Mutating an antibody against Immunity protein 8

The target is Immunity protein 8, from Actinomycetes: MAIEYRLTLAGDIPLERVAELVSPEGFEESALPGYPRLLGADLQDTSGYTVSIYGGSDGYFDAEDDDGTQWEWEPDRHVNLVFHMPKDDPSGRSVPDMVRAVARVLAGRPEDAALVLNGNWLLLTRIAGILRRHRHAWWDNYGINDIFL

The starting antibody Fv, numbered sequentially along each chain: VH: DVQLQESGPSLVKPSQTLSLTCSVTGDSVESGIWSWIRKFPGNRLEYMGYVLLLGVTYYNPSLKSRISITRDTSKNQYYLDLNSVTTEDTATYYCANEVTGYWGQGTLVTVSA VL: DIVLTQSPATLSVTPGNSVSLSCRASQSIYSYLHWYQQKSHESPRLLIKYASTLASGIPSRFSGSGSGTDFTLSINSVETEDFGMYFCQQDYSLTDTFGGGTKLEIK

A model of the two together, with the target as the first chain:
């Protein structure tokens, strides 16, 4: 069963600008014929995950916060980065490396953003320049609170 | 080694809730990725969902209004509840650890009047 | 959903010979493909993880190859205990999918 983290940035952002930040070593076009544009980065050897990067319009996103409140967000134009995680991660580096990659993207881009686990758990938002971590137990479990101090 | 064993009813009536237990030995259900998979007549396998760290779940969208996966760390067990079953839910149900690839023996559940 | 197509549906082999089983994905799944064996009246058993990594306790006559969309499970010098069903499974997308299986049977 897959484990996915999705970072969504609001705005009409060129996919390459986001791809360069998440994978400075390179990325490739990976879309199938007849499908919308898709960039991919294979970081399995270095970080244990791969990243899919694609855009959309008329976005509607929801997630659950740790108090059970339903969070909703409706960016029009947007870009998604989906981190496809390994289930078997003996080094324990994949989640910390993913969060560091998210931090690089957020440092390189000013747009509103949200990070969601498996399409239902809200982990991080940046709205109008205000960064908030959500589900503090998740951050504590990985010992990565300092990435966004 | 991790070992998993399914238990629960073999016969369930339509509209009832199917409830299964997976008993785990050799590892803690608090860590790892613990899933339910079912095999329909005709060898088709369907991934139902999982529970992992901190109680994070994921459910197959085809089941998400009917399925619940929970755990009891004191008993080292995790559970499947599937509501409002029909005859199309007749299958062999397996519990599995996603990290090690170990599955239980499977339990046949028949849904009939 | 990502469709996994396994071929052939049935493969007949004499013990001692080698075989290859195919799994094809409807889109690139990089190396997020796993192989399982299921014998009659037994639970599925993980053979290969991440396209080519042998699972713990699996004999070295099993091997996997491929990436992207095309994947192969190879069994070098098939033994009588190897007969049964073989499934590929992907976990690239949140909705995990399985192939339809290949039955390996004695010729």

All structures and binding outcomes here are computed predictions, not experimental measurements.

Q: Trial 1 puts phenylalanine in place of heavy-chain Leu52 (CDR-H2), which has no steady contact, and aspartate in place of heavy-chain Glu98 (CDR-H3), which meets target Met1 and salt-bridges target Lys87. What happens?

A: The modelled interface improves, and this design becomes the parent. Phe52 reaches target Ile3, while Asp98 lets go of Met1 but keeps the salt bridge. Adding hydrophobic contact while preserving the charge pair may explain the gain, though neither mutation is tested alone.

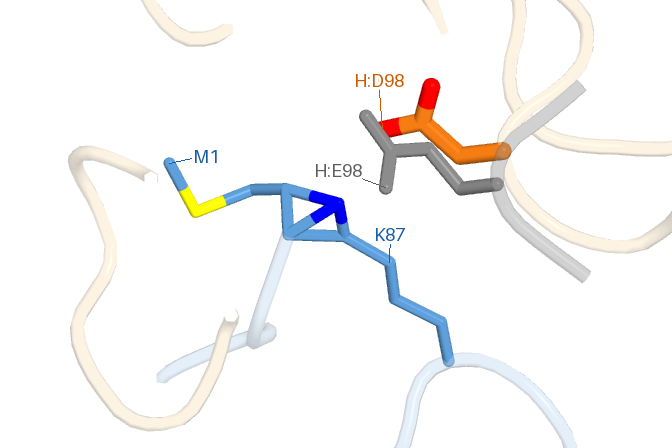
Aspartate in place of heavy-chain Glu98 near target Met1 and Lys87, with the old side chain gray, the new one orange and target residues blue. These views use one predicted model apiece and draw its polar contacts as dashes; the text follows the consensus of the predictions, so the two can differ.

Q: Trial 2 has tyrosine in place of heavy-chain Gly55 (CDR-H2), which grazes target Trp121, and arginine in place of light-chain Tyr50 (CDR-L2), which rests against target Asp88. How does it compare?

A: It comes out level in silico, so the parent stays. Tyr55 lies against target Trp121 and Arg135, and Arg50 salt-bridges Asp88. However, heavy-chain Leu54 loses target Trp121 and Trp138, which may cancel those gains.

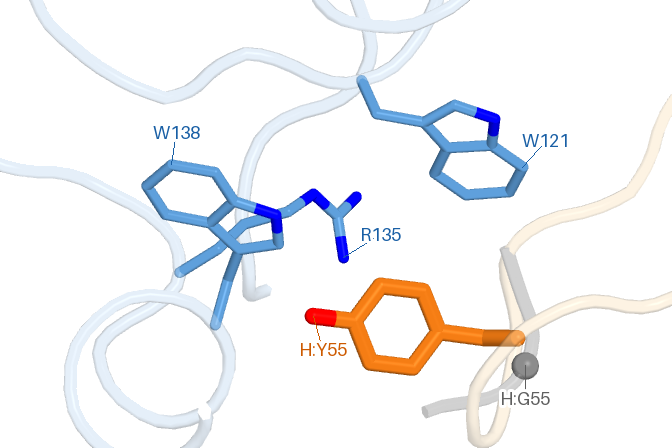
Tyrosine in place of heavy-chain Gly55, with target Trp121, Arg135 and Trp138.

Q: Heavy-chain Leu53 (CDR-H2) touches target Asn141 and Tyr142, and heavy-chain Val99 (CDR-H3) touches target Asp88. What follows in trial 3, with phenylalanine in place of Leu53 and isoleucine in place of Val99?

A: The calculation shows no real preference, and the parent is kept. Phe53 covers the same two helix residues, and Ile99 adds target Lys87. The extra bulk seems to fit without adding much.

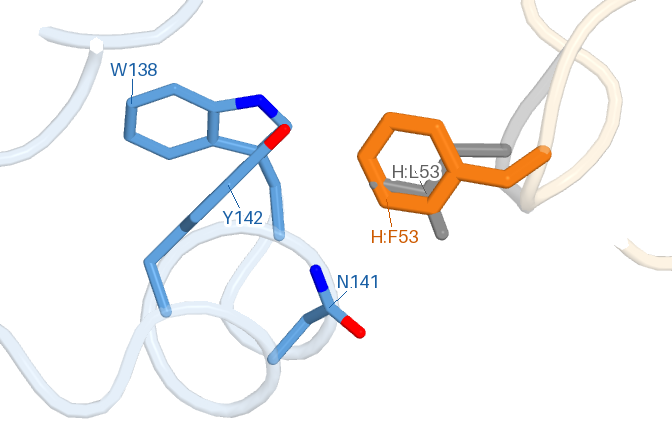
Phenylalanine in place of heavy-chain Leu53, beside target Trp138, Asn141 and Tyr142.

Q: Trial 4 uses leucine in place of heavy-chain Asp98, a partner of target Lys87, and glycine in place of light-chain Tyr32 (CDR-L1), which hydrogen-bonds to target Gln44 and touches target Pro86. What is the effect?

A: The modelled interaction gets weaker, and both mutations are dropped. Leu98 touches target Met1 but cannot form a salt bridge, and Gly32 has no lasting contact. Either loss could be responsible.

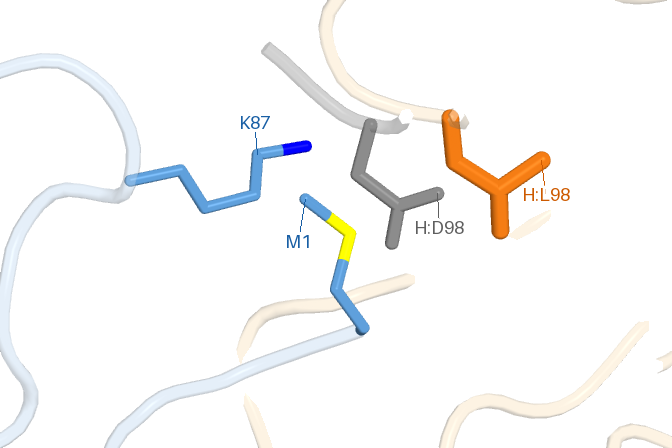
Leucine in place of heavy-chain Asp98, with target Met1 and Lys87.

Q: Heavy-chain Leu54 (CDR-H2) contacts target Trp121, Ala137 and Trp138, while light-chain Asp96 (CDR-L3) touches target Met1 and salt-bridges target Lys87. How does trial 5 fare, with isoleucine in place of Leu54 and glutamate in place of Asp96?

A: The modelled interface is about as good as before, so the parent remains. Ile54 keeps all three contacts and adds target Asn141. Glu96 trades Met1 for target Ala2 and retains the salt bridge. Both preserve the original chemistry, probably explaining the tie.

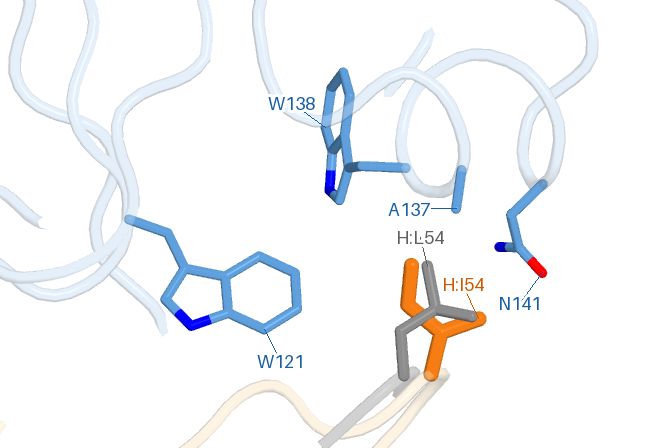
Isoleucine in place of heavy-chain Leu54, among target Trp121, Ala137, Trp138 and Asn141.

Q: Trial 6 brings aspartate in place of heavy-chain Leu53, against target Asn141 and Tyr142, and tryptophan in place of heavy-chain Gly55, at the edge of target Trp121. What results?

A: Predicted binding holds steady, and neither mutation is adopted. Asp53 hardly reaches the helix. Trp55 contacts target Trp121 and Arg135, but heavy-chain Leu54 and Val56 both lose Trp121. The ring appears to take over contact from its neighbours.

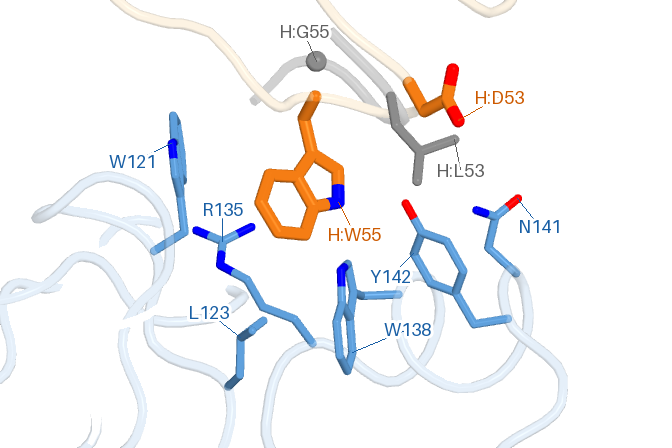
Tryptophan and aspartate in place of heavy-chain Gly55 and Leu53, respectively, near target Trp121, Arg135, Asn141 and Tyr142.

Q: What about trial 7, with tyrosine in place of heavy-chain Phe52, which sits on target Ile3, and phenylalanine in place of heavy-chain Gly55, which skims target Trp121?

A: The design matches the parent in silico and does not replace it. Tyr52 keeps Ile3, so the hydroxyl seems tolerated. Phe55 meets target Trp121, Arg135 and Trp138, while heavy-chain Leu54 and Val56 again lose Trp121, suggesting the same exchange.

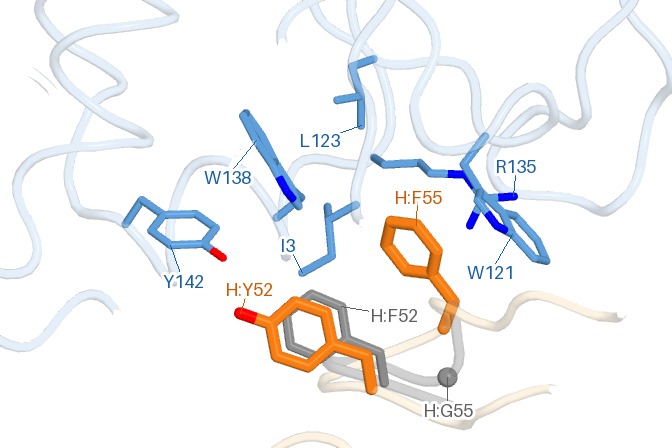
Phenylalanine and tyrosine in place of heavy-chain Gly55 and Phe52, respectively, near target Ile3, Trp121, Arg135 and Trp138.

Q: Trial 8 sets leucine in place of heavy-chain Tyr58 (CDR-H2), which touches target Met1, and tyrosine in place of heavy-chain Asp98, which pairs with target Lys87. How does the calculation respond?

A: It strongly disfavors the design, and the parent stands. The complex cannot be modelled with confidence, so the new contacts are unknown. Losing the acid is a plausible cause, but losing the ring at 58 may also matter.

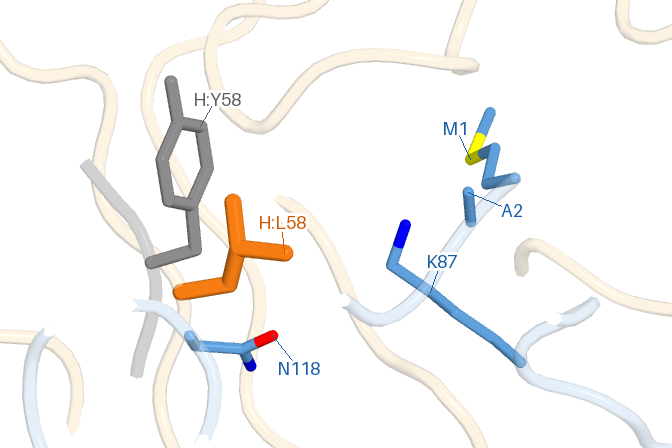
Leucine in place of heavy-chain Tyr58, with target Met1, Ala2, Lys87 and Asn118.

Q: Trial 9 has valine in place of heavy-chain Asp98, the Lys87 partner, and asparagine in place of light-chain Tyr92 (CDR-L3), which hydrogen-bonds to target Thr50 and lies on target His84. Where does that leave the interface?

A: The modelled interface deteriorates sharply, and the design is discarded. Val98 only brushes target Met1, and Asn92 makes just a backbone hydrogen bond to His84. Every design lacking an acid at 98 has fallen behind, suggesting the charge matters, although each carries a second mutation.

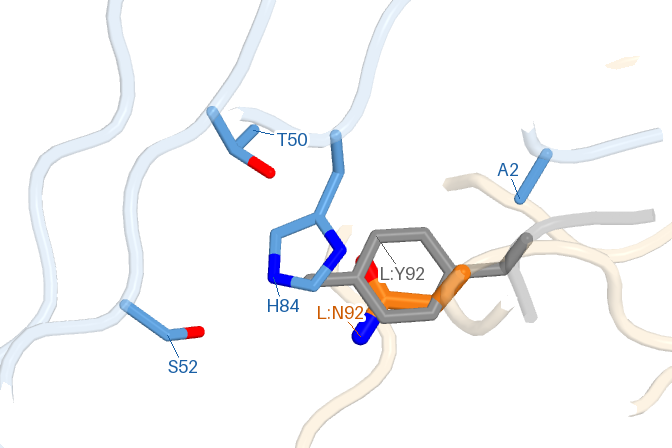
Asparagine in place of light-chain Tyr92, near target Ala2, Thr50, Ser52 and His84.

Q: Heavy-chain Val56 (CDR-H2) nestles against target Leu117 and Trp121, and light-chain Asp96 pairs with target Lys87. What does trial 10 show, with threonine in place of Val56 and asparagine in place of Asp96?

A: It underperforms in silico, leaving the parent unchanged. Thr56 keeps both contacts but brings a hydroxyl to a hydrophobic patch. Uncharged Asn96 loses the salt bridge and scarcely touches target Ala2. Shapes are nearly preserved, so the cost probably lies in polarity, charge or both.

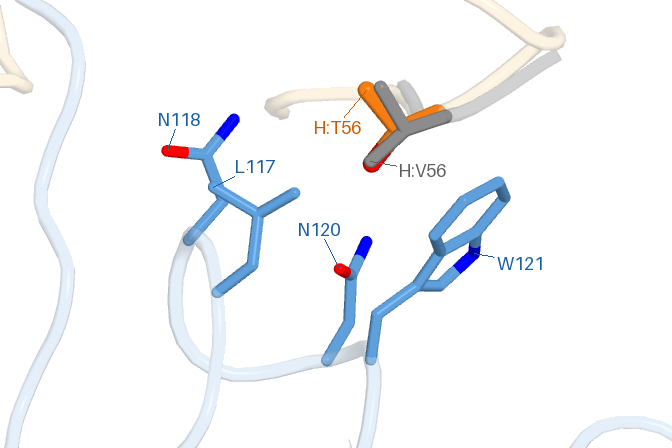
Threonine in place of heavy-chain Val56, beside target Leu117, Asn118, Asn120 and Trp121.

Q: Trial 11 combines phenylalanine in place of heavy-chain Tyr58, on target Met1, with isoleucine in place of heavy-chain Val99, on target Asp88. What is the outcome?

A: The pair is favored by the calculation and carried forward in a new parent. Phe58 only lightly touches target Asn118, Ile99 spans target Lys87 and Asp88, and the heavy-chain Thr57 backbone gains a hydrogen bond to Asn118. Ile99 and that bond also appear in trial 3 without a gain, so the contacts do not fully explain this result.

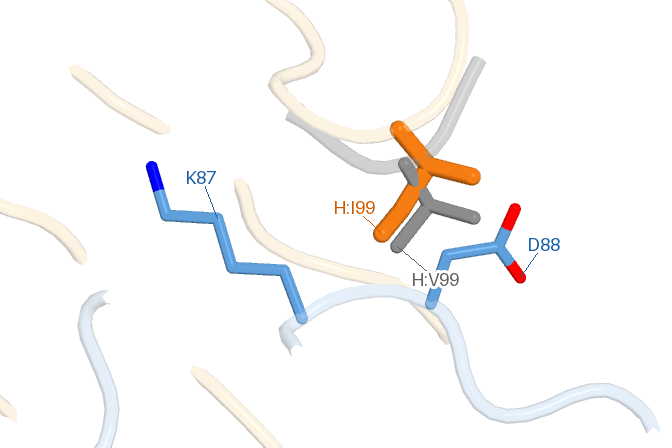
Isoleucine in place of heavy-chain Val99, with target Lys87 and Asp88.

Q: Light-chain Tyr30 (CDR-L1) covers target Asp42 and Thr50, and light-chain Ser93 (CDR-L3) grazes target Ala2 and Glu4. What comes of trial 12, with methionine in place of Tyr30 and phenylalanine in place of Ser93?

A: The modelled interaction weakens, so the parent is retained. Met30 keeps only Thr50, while Phe93 reaches target Tyr35 and His84. Light-chain Tyr32 and Tyr92 lose their hydrogen bonds to target Gln44 and Thr50, respectively, a disturbance that may outweigh the new packing.

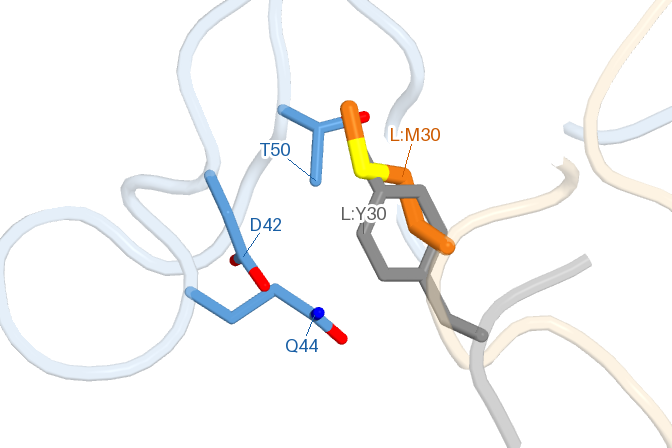
Methionine in place of light-chain Tyr30, near target Asp42, Gln44 and Thr50.

Q: Trial 13 puts tryptophan in place of heavy-chain Gly55 and leucine in place of light-chain Tyr50, which in this parent only skim target Trp121 and Asp88, respectively. How does it do?

A: It underperforms by a wide margin in silico and is set aside. Trp55 contacts target Trp121, Arg135 and Trp138, but heavy-chain Leu53 loses the helix and heavy-chain Leu54 loses Trp121. Leu50 finds no steady partner. Since trial 6 accommodates Trp55, suspicion falls on Leu50 or on the tryptophan's fit in this parent.

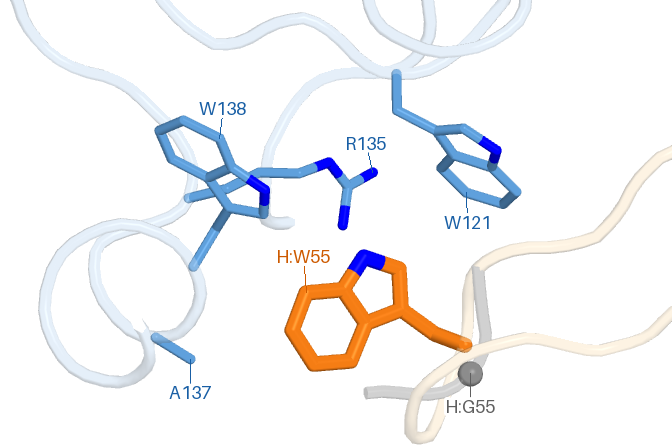
Tryptophan in place of heavy-chain Gly55, with target Trp121, Arg135, Ala137 and Trp138.

Q: Trial 14 uses tryptophan in place of light-chain Tyr30, over target Asp42 and Thr50, and phenylalanine in place of light-chain Tyr92, which touches target Met1 and His84 and hydrogen-bonds to target Ala2 and Thr50. What changes?

A: Predicted binding barely moves, and the parent stays. Trp30 keeps its contacts and extends to target Glu28, Gly40 and Ala41. Phe92 holds His84, adding a backbone hydrogen bond there, but loses its other partners. Wider coverage may offset those losses.

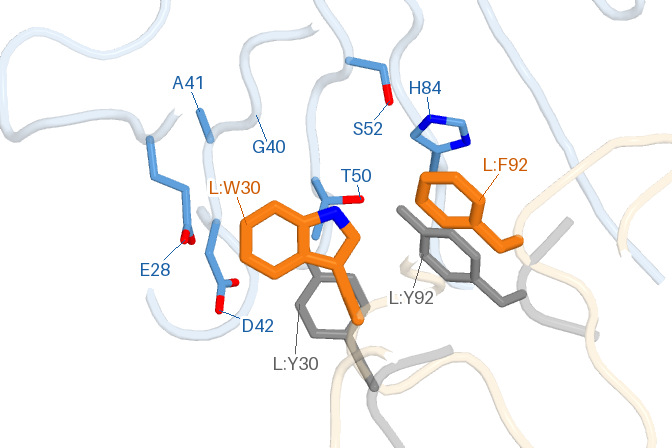
Tryptophan and phenylalanine in place of light-chain Tyr30 and Tyr92, respectively, near target Glu28, Asp42, Thr50 and His84.

Q: In trial 15, what happens with threonine in place of heavy-chain Val56, against target Leu117 and Trp121, and tyrosine in place of heavy-chain Phe58, just touching target Asn118?

A: The calculation disfavors the pair, and neither is kept. Both side chains retain their contacts, but heavy-chain Thr57 loses its backbone hydrogen bond to Asn118. The added hydroxyls may suit this region poorly, consistent with trials 10 and 11.

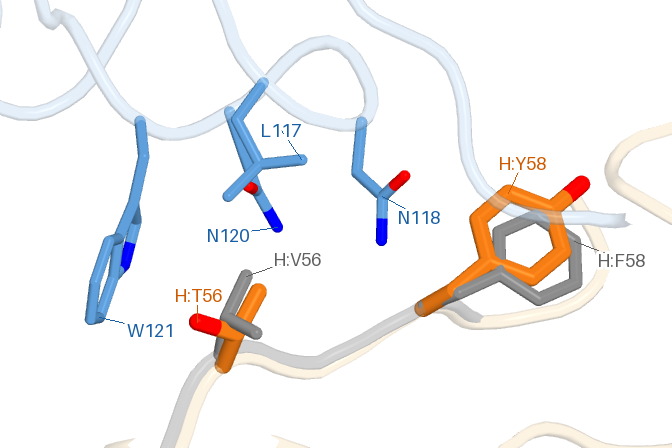
Threonine and tyrosine in place of heavy-chain Val56 and Phe58, respectively, with target Leu117, Asn118, Asn120 and Trp121.

Q: Trial 16 has methionine in place of heavy-chain Val56, on target Leu117 and Trp121, and glutamate in place of light-chain Asp96, paired with target Lys87. How does it compare?

A: The modelled interaction gets stronger, and both mutations are kept. Met56 holds the same patch, while Glu96 keeps the salt bridge and adds target Ala2. Heavy-chain Phe52 now reaches Leu117, and the backbones of heavy-chain Thr57 and Asp98 hydrogen-bond to Trp121 and Lys87, respectively. Flexible methionine may help the loop settle, though its contribution is not isolated.

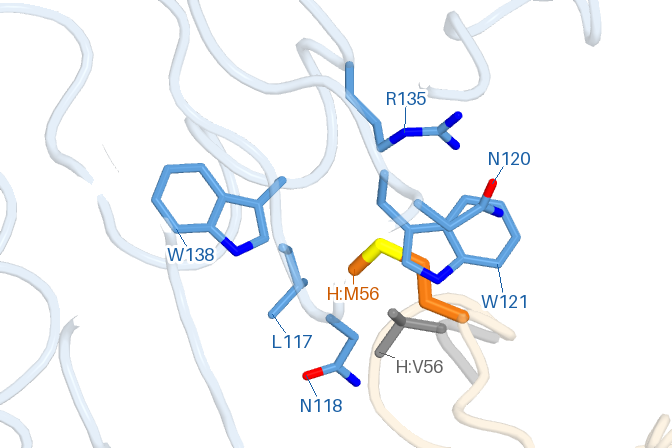
Methionine in place of heavy-chain Val56, near target Leu117, Trp121, Arg135 and Trp138.

Trial 16 gives the best design overall, with a confidently modelled interface that far outperforms the start in silico. It carries heavy-chain Phe52, Met56, Phe58, Asp98 and Ile99, and light-chain Glu96.

The final sequence: VH: DVQLQESGPSLVKPSQTLSLTCSVTGDSVESGIWSWIRKFPGNRLEYMGYVFLLGMTFYNPSLKSRISITRDTSKNQYYLDLNSVTTEDTATYYCANDITGYWGQGTLVTVSA VL: DIVLTQSPATLSVTPGNSVSLSCRASQSIYSYLHWYQQKSHESPRLLIKYASTLASGIPSRFSGSGSGTDFTLSINSVETEDFGMYFCQQDYSLTETFGGGTKLEIK

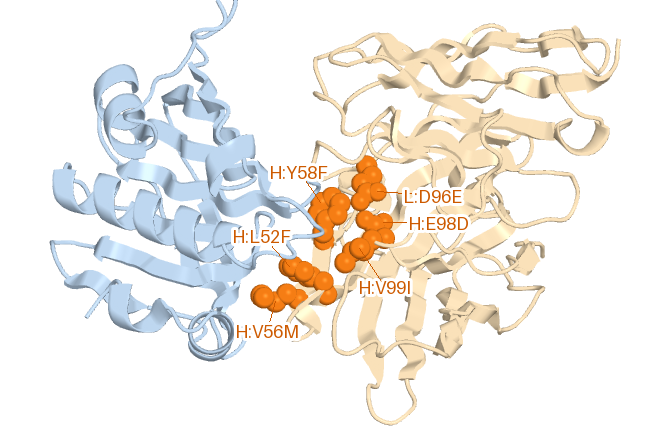
The whole final complex, with the target pale blue, the antibody pale orange and side chains that differ from the start as orange spheres.

For this target, the predictions favor acids around its Lys87, supplied by heavy-chain Asp98 and light-chain Asp91 and Glu96. They also favor hydrophobic side chains along CDR-H2: an aromatic at heavy-chain 52 for target Ile3 and Leu117, leucine or isoleucine at 54 for target Ala137 and Trp138, methionine at 56 for target Leu117 and Trp121, and phenylalanine at 58 beside target Asn118. Aromatics at light-chain 30, 32 and 92 cover the target strands bearing Asp42, Gln44, Thr50 and His84.

Because the mutations come in pairs, the cautions are inferences. The predictions argue against removing the acids at heavy-chain 98 or light-chain 96, trading those light-chain rings for smaller or non-aromatic side chains, and putting threonine at heavy-chain 56. Large rings at heavy-chain 55 tend to displace neighbouring contacts and bring no predicted gain.